The target is the DUF4939 domain-containing protein from Heterobasidion irregulare.

Target sequence: MSGQASTFTDTPPTTVQSGRGKVKLPDNYTGDHIESQKFMLQCLLLFTAESDRYKTDQDKISLVLSCMRYGTAGAWVENFLLKSVGVDPPTDLGTWMNFLAKFRLQFRETGKTNKA

Starting minibinder sequence: PSRKERLKRRIADARRQLSLLDAEGGGDPEAIDRKKDRLFDIAGRIQDLLDEENAEYDPDDPEDIEIAAMIDSLFLQFIRSLERLARAAR

Here is the predicted structure of the unmutated complex.
């Protein structure tokens, strides 16, 4: 064991903060449309609990993208970033509310398209 | 009451709690912190609603479609409440 003076844990915690009792790092999202709202809810709670850390729209969007590494979500992120690189400046990911609308369109509304 | 009527009641109650939270004043840090705790509680209710609907969702059942739409509306209201709180916290 290292000489770290932690209470009784010598492994990194998987949660960002326990002060509110419900905040966890978001699970990795692979693109399952059924899980899209739970994933986004996890992100929203993290932003609320750690508002000092996630102050800007860029901070929030970057967090969400970092949790979308594989599957349909990973492919969507790759395309999203490719369009950002093709648009000057490439570091401008847009507004949080616009990103959220795009995410919901892709993973909530398209996946639950009830074209009647 | 049926299971689906209980779901609708829980959705309506969560929406009422969001509306009450939005109507409350207080931009001091302690008031904002208490509103965050209430939003976390409401988020837990939304998670439970999503889990229950996902377990039994039938895309051919009109009542399940209605409940899913009600949950979507609640989720959008929750997002708006979060944005309002973020503005008050600045």
């Amino acid at each position: 064991m290292s000489g770290q003076a932690s209470t009784f844990t010598d492994t990194p915690p998987t949660t960002v903060q326990s002060g509110r009792g419900k905040v966890k790092l978001p699970d990795n999202y692979t693109g399952d449309h059924i899980e899209s709202q739970k994933f986004m809810l996890q992100c929203l709670l993290l932003f609320t609990a750690e508002s000092d850390r996630y102050k800007t729209d860029q901070d929030k969007i970057s967090l969400v993208l970092s949790c979308m590494r594989y599957g349909t979500a990973g492919a969507w992120v790759e395309n999203f970033l490719l369009k950002s690189v093709g648009v000057d400046p490439p570091t401008d990911l847009g507004t949080w509310m616009n990103f959220l609308a795009k995410f919901r369109l892709q993973f909530r509304e398209t996946g639950k398209t009830n074209k009647a | 009451p049926s299971r689906k009527e209980r779901l609708k009641r829980r959705i309506a109650d969560a929406r009422r709690q969001l509306s009450l939270l939005d109507a409350e004043g207080g931009g001091d840090p302690e008031a904002i912190d208490r509103k965050k705790d209430r939003l976390f509680d409401i988020a837990g209710r939304i998670q439970d609603l999503l889990d229950e609907e996902n377990a039994e969702y039938d895309p051919d059942d009109p009542e399940d479609i209605e409940i899913a739409a009600m949950i979507d509306s609640l989720f959008l209201q929750f997002i708006r409440s979060l944005e309002r709180l973020a503005r008050a916290a600045r």

Every structure and outcome here is a model's prediction of the interface, and none is a laboratory measurement.

Step 1 is Ile79→Thr, in the binder's third helix, where the isoleucine rests against the target's Leu44, Met97 and Leu100. The predicted result for binding is a large loss relative to the starting design, which remains the running best. Of those partners, threonine keeps only Leu100. A smaller, polar side chain probably leaves this hydrophobic patch poorly covered.

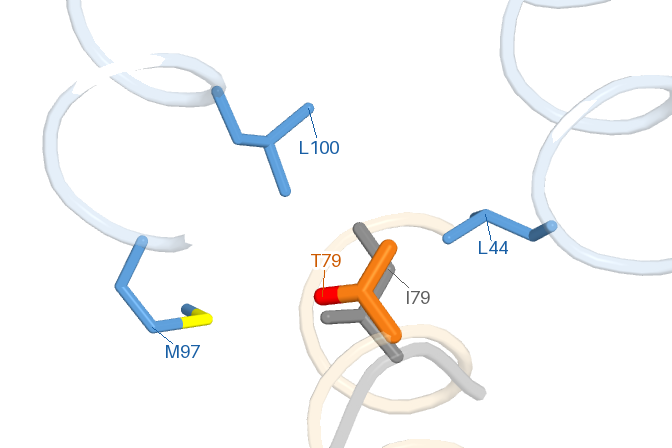
Ile79→Thr beside target Leu44, Met97 and Leu100, with the old side chain gray, the new one orange and the target's residues blue. Only one of the repeated predictions is pictured each time, with dashes for its possible hydrogen bonds; the text counts only contacts that most of the models share.

Step 2 is Gln47→Arg, in the second helix, where the glutamine lies against the target's Leu41. Swapping in arginine is predicted to make a stronger binder, and this variant becomes the running best. Arginine still lies on Leu41, while elsewhere the binder's Tyr57 meets the target's Lys112. No salt bridge appears at position 47, and the contacts there do not explain the gain.

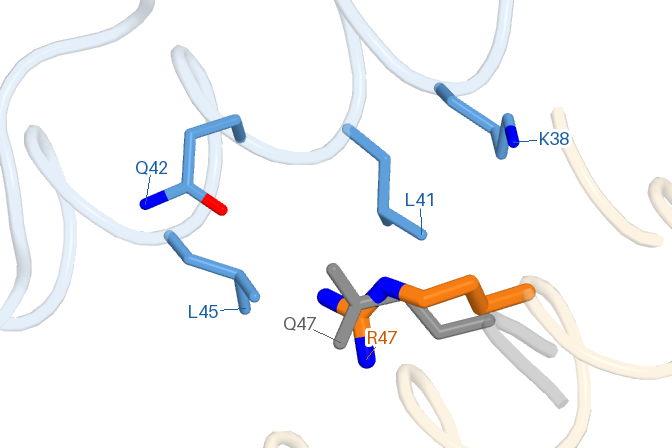
Gln47→Arg with target Lys38, Leu41, Gln42 and Leu45.

Step 3 is Phe40→Val, also in the second helix. The ring spans the target's Arg20, Val23, Leu45 and Thr48. The replacement likely disfavors complex formation strongly, and it is dropped. Valine reaches only Leu45, and the binder's Lys36 loses its hydrogen bond to the backbone of target Thr48. Being hydrophobic is apparently not enough here: the side chain must also be broad enough to bridge the site.

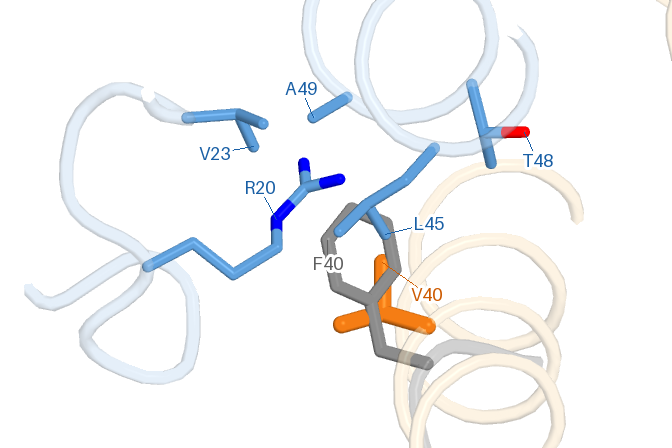
Phe40→Val with target Arg20, Val23, Leu45, Thr48 and Ala49.

Step 4 combines Leu50→Ile, Asp72→Ser and Phe78→Leu. On the target, Leu50 from the second helix touches Gln37 and Lys38; from the third helix, Asp72 forms salt bridges with Arg104 and Arg108, and Phe78 touches Leu41. The variant is expected to fall far short of the running best in binding. The model cannot place it reliably, so there are no new contacts to read. Lost charge pairing and altered packing are both plausible causes.

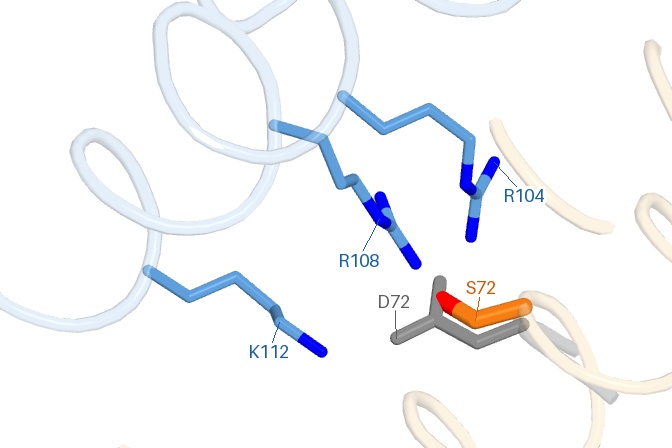
Asp72→Ser laid onto the earlier design's pose, with target Arg104, Arg108 and Lys112.

Step 5 brings Lys36→Glu, Asp37→Arg and Phe75→Glu. The binder's Lys36 lies along the target's Arg20 and Thr48, and its Asp37 pairs with that arginine. Phe75, in the third helix, covers the target's Gln37, Met40, Leu41 and Leu44. This binder is predicted to bind far more weakly than the running best, and no dependable pose emerges. Arginine facing arginine could repel, and a carboxylate is costly to bury among nonpolar residues, but the effects cannot be separated.

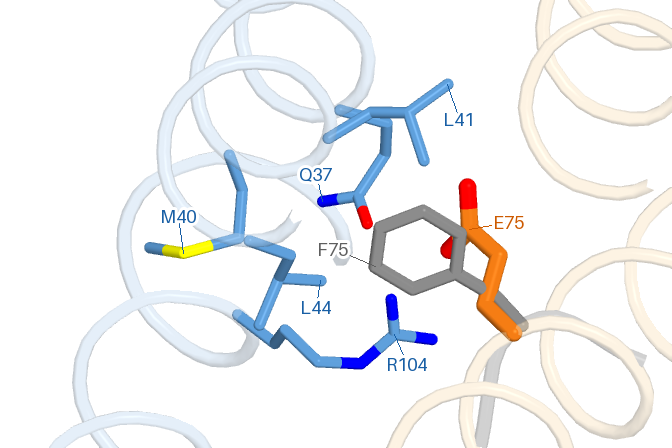
Phe75→Glu laid onto the earlier design's pose, with target Gln37, Met40, Leu41, Leu44 and Arg104.

Step 6 makes Asp51→Glu, Ala68→Lys and Leu82→Lys. In the second helix, Asp51 pairs with the target's Lys38. In the third, Ala68 grazes the target's Arg108 and Lys112, and Leu82 sits on its Leu44 and Thr48. The computed result for binding is a large loss relative to the running best, with the binder's placement uncertain. One new lysine would face positive charges and the other a largely nonpolar surface, so either could be responsible.

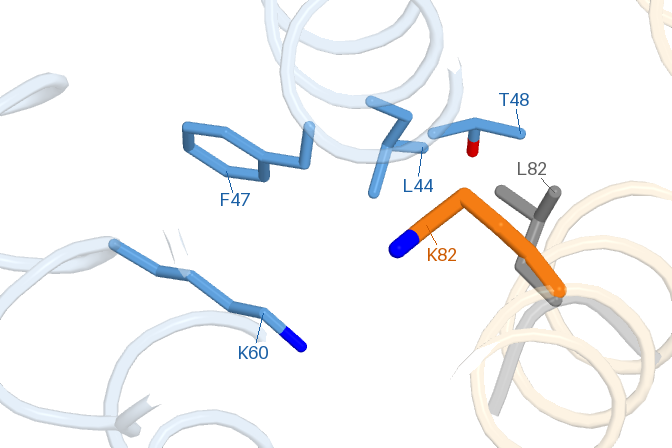
Leu82→Lys laid onto the earlier design's pose, with target Leu44, Phe47, Thr48 and Lys60.

Step 7 joins Lys36→Glu, Ile46→Val and Phe75→Trp. Lys36 hydrogen-bonds to the backbone of target Thr48, while Ile46, in the second helix, shares the target's Leu41 with Phe75. Swapping in all three is predicted to leave a much weaker binder, with no trustworthy pose. Glutamate cannot donate lysine's hydrogen bond, valine has less reach, and tryptophan may crowd the site; which matters most is unresolved.

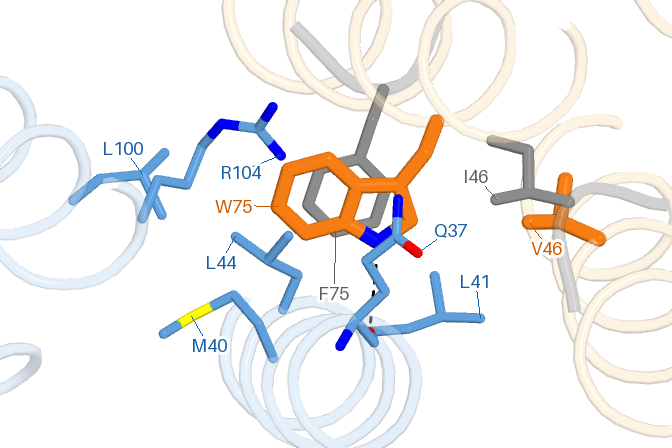
Phe75→Trp and Ile46→Val with target Gln37, Met40, Leu41, Leu44, Leu100 and Arg104.

Step 8 is Asp72→Asn alone, at the residue paired with the target's Arg104 and Arg108. It likely disfavors complex formation and is not kept. Asparagine offers a hydrogen bond to Arg104 in place of the salt bridges, and the binder's Glu53 also loses its pairing with Arg108. Because the two side chains are nearly the same shape, the loss points to the value of negative charge beside this basic patch.

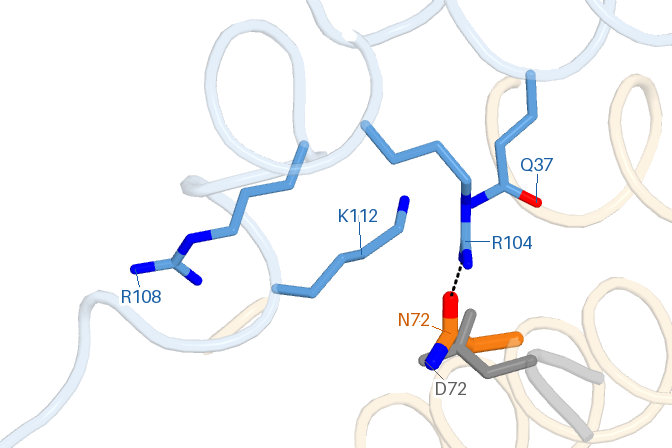
Asp72→Asn with target Gln37, Arg104, Arg108 and Lys112.

Step 9 is Lys36→Arg, where the lysine touches the target's Arg20 and Thr48 and bonds to the latter's backbone. The variant is expected to roughly equal the running best in binding, so lysine stays. Arginine touches the same residues, but lacks the hydrogen bond and brings its charge close to Arg20. That bond therefore seems dispensable, at least when a long, basic side chain preserves the packing.

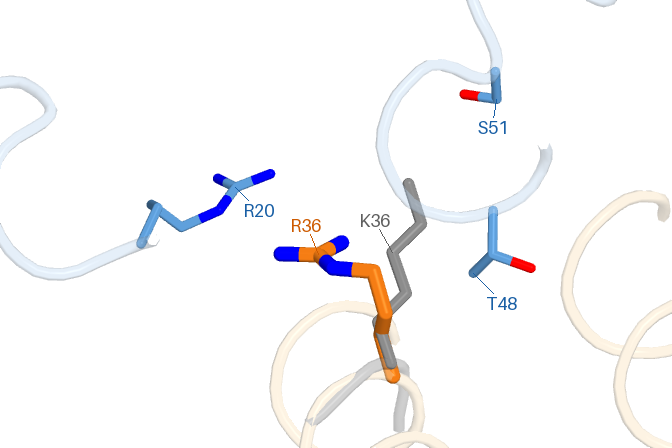
Lys36→Arg with target Arg20, Thr48 and Ser51.

Step 10 combines Lys36→Ala, Glu53→Leu and Phe75→Tyr. Lys36 rests on the target's Arg20 and Thr48, Glu53 in the second helix pairs with its Arg108, and Phe75 covers the patch around its Met40 and Leu41. This binder is modelled as binding far more weakly than the running best, and it finds no reliable position. Lost packing, a lost salt bridge and a hydroxyl pushed toward nonpolar residues could each contribute.

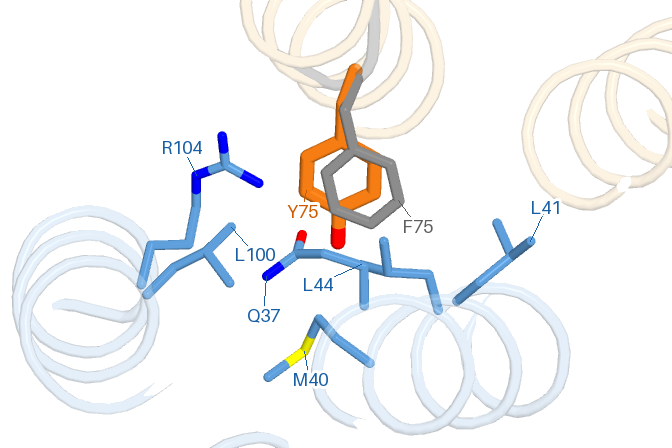
Phe75→Tyr laid onto the earlier design's pose, with target Gln37, Met40, Leu41, Leu44, Leu100 and Arg104.

Step 11 is Arg47→Asn, at the arginine lying on the target's Leu41. The predicted result for binding is approximate parity with the running best, which keeps its arginine. Asparagine only brushes the target's Lys38 and Leu41. Since a short, neutral residue does about as well, neither charge nor length readily explains arginine's earlier advantage over glutamine.

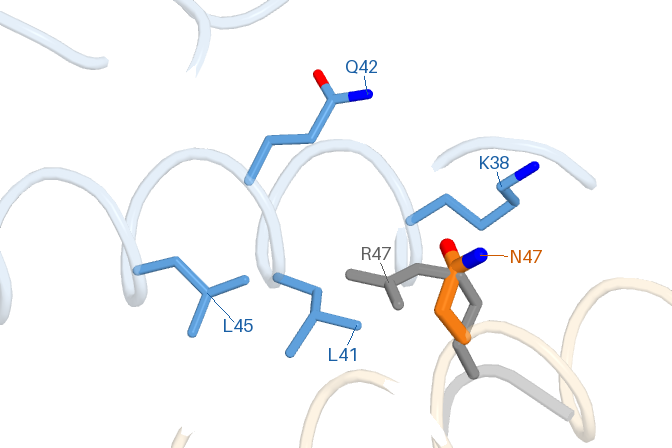
Arg47→Asn with target Lys38, Leu41, Gln42 and Leu45.

Step 12 brings Glu30→Asn, Phe40→Leu and Phe78→Leu. Glu30, in the second helix, touches the target's Val16; Phe40 spans the site from Arg20 to Thr48; Phe78 meets Leu41. These replacements are predicted to leave a much weaker binder. Asn30 makes no lasting contact, Leu40 keeps only Thr48, and Leu78 scarcely reaches Leu41. The binder's Asp33 also loses its salt bridge to target Arg20. The thinner packing at position 40 echoes the valine result, though that replacement is not isolated here.

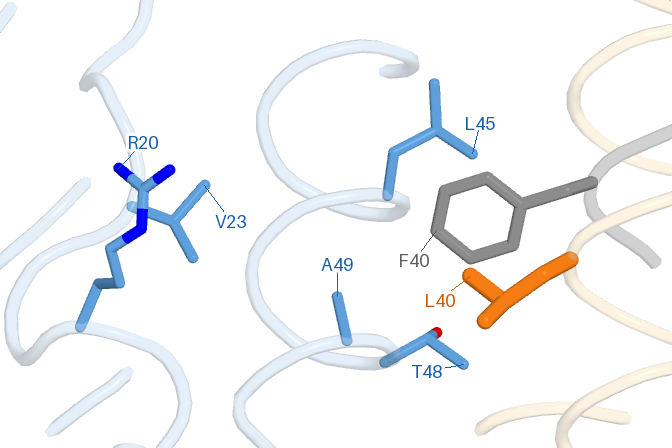
Phe40→Leu with target Arg20, Val23, Leu45, Thr48 and Ala49.

Step 13 makes Asn54→Ser, Phe75→Met and Leu82→Val. Asn54, in the second helix, touches the target's Ile34 and hydrogen-bonds to its backbone. Phe75 covers the target's Gln37, Met40, Leu41 and Leu44, and Leu82 its Leu44 and Thr48. The combination likely favors complex formation, and all three replacements join Arg47 in the new running best.

Ser54 and Val82 only graze their old partners, and Met75 keeps Met40 and Leu41. Meanwhile the binder's Glu83 gains packing and a hydrogen bond with the target's Trp96, although it also nears the like charge of Asp57. Slimmer side chains may let the third helix settle differently, but no single replacement can take the credit.

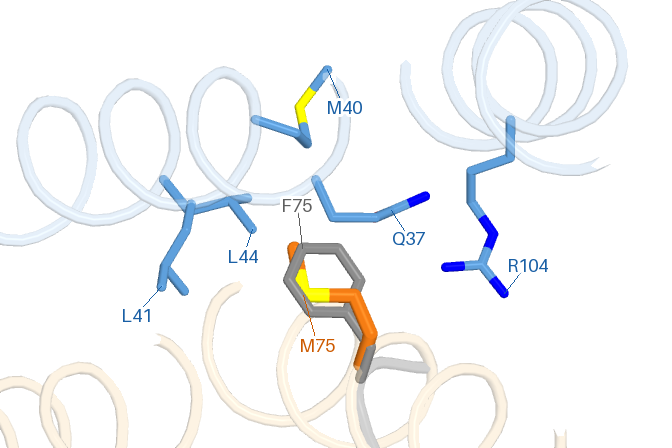
Phe75→Met with target Gln37, Met40, Leu41, Leu44 and Arg104.

Step 14 combines Ala12→Arg, Glu53→His and Ala68→Gln. Ala12, in the first helix, has no regular target partner; Glu53 pairs with the target's Arg108; Ala68 skims its Arg108 and Lys112. The variant is expected to bind about as well as the running best, and is not adopted. Arg12 and His53 make no persistent contact, while Gln68 meets the target's Glu109. The salt bridge from position 53 thus appears expendable, unless new contacts are offsetting its loss.

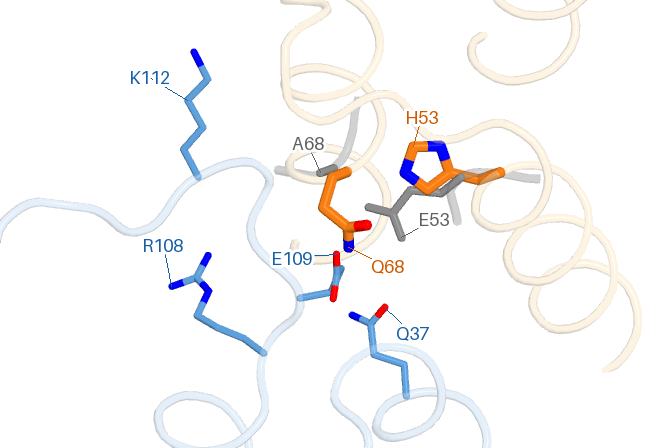
Ala68→Gln and Glu53→His with target Gln37, Arg108, Glu109 and Lys112.

Step 15 joins Lys36→Met, Phe40→Leu and Ala43→Arg, all along the second helix. Lys36 hydrogen-bonds to the target's Thr48 and Ser51, Phe40 covers its Arg20, Val23, Leu45, Thr48 and Ala49, and Ala43 tucks against its Leu41 and Leu45. This binder is predicted to bind far more weakly than the running best, and its pose is unresolved. Besides the loss of the ring and the hydrogen bonds, a long, charged arginine probably fits badly where a methyl group met leucines.

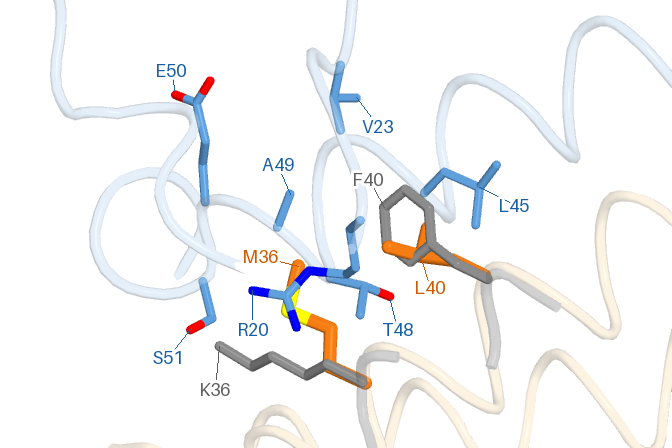
Phe40→Leu and Lys36→Met laid onto the earlier design's pose, with target Arg20, Val23, Leu45, Thr48, Ala49, Glu50 and Ser51.

Step 16 is Asp72→Trp. The aspartate now forms salt bridges with the target's Arg108 and Lys112, and has a backbone hydrogen bond with Arg104. The computed result for binding is a large loss relative to the running best. Tryptophan lies against the target's Gln37 and Arg104, but the salt bridges are gone. As with asparagine, removing the charge appears costly, and the added bulk may make matters worse.

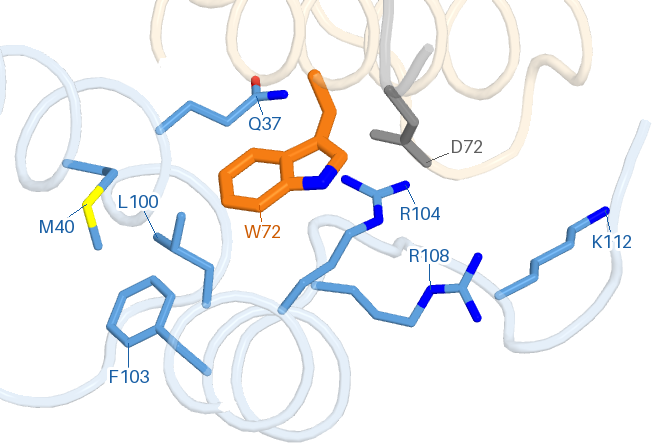
Asp72→Trp with target Gln37, Met40, Leu100, Phe103, Arg104, Arg108 and Lys112.

Step 17 is Ile46→Leu, where the isoleucine touches the target's Leu41. Swapping in leucine is predicted to leave an about equally good binder, so isoleucine stays. Leucine makes the same contact, suggesting that either branching pattern serves at this size.

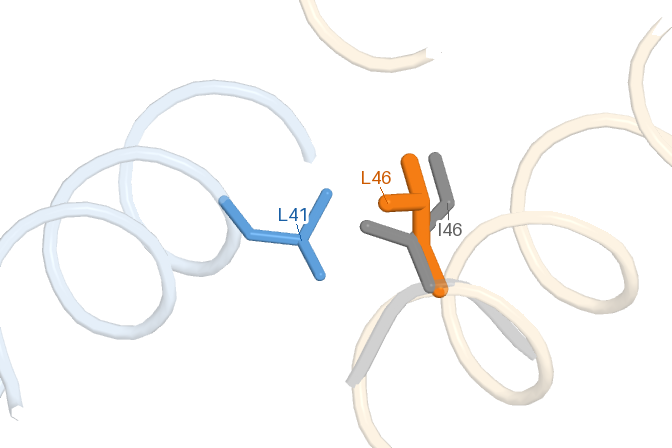
Ile46→Leu with target Leu41.

The best design overall is that of step 13, carrying Gln47→Arg, Asn54→Ser, Phe75→Met and Leu82→Val. It has a confidently modelled interface and is predicted to bind better than the starting design.

Final sequence: PSRKERLKRRIADARRQLSLLDAEGGGDPEAIDRKKDRLFDIAGRIRDLLDEESAEYDPDDPEDIEIAAMIDSLMLQFIRSVERLARAAR

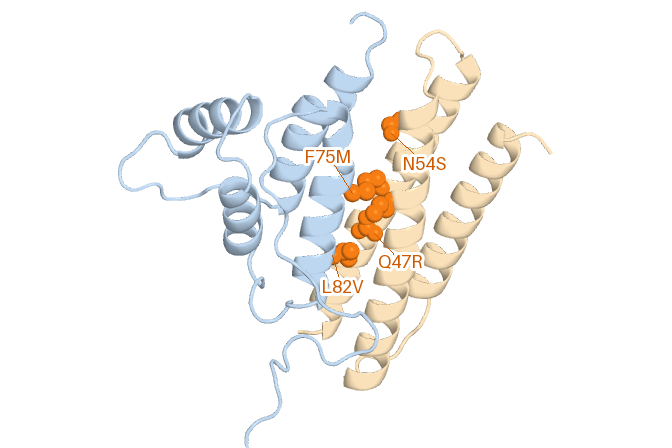
The whole final complex, with the target pale blue, the binder pale orange and the side chains that differ from the start as orange spheres.

The predictions favor a binder whose second and third helices cover the target's nonpolar strip of Met40, Leu41, Leu44 and Leu45, with acidic residues at its edges. The clearest preferences on the binder are a broad aromatic ring at 40, reaching from target Arg20 and Val23 to Leu45 and Thr48; a hydrophobe such as isoleucine at 79, against Leu44, Met97 and Leu100; and aspartate at 72, facing Arg104, Arg108 and Lys112. The best design also pairs its Asp33 and Asp37 with target Arg20 and its Asp51 with Lys38, though none is tested alone.

Evidence from combined replacements is less certain, but it favors keeping Ala43 small, retaining Phe78, and using methionine at 75 together with valine at 82 and serine at 54. There is room for lysine or arginine at 36, isoleucine or leucine at 46, and arginine or asparagine at 47. The predictions argue against shrinking the side chains at 40 and 79, against removing the charge at 72 and, more tentatively, against putting charged groups on the nonpolar strip or positive ones opposite the target's basic residues.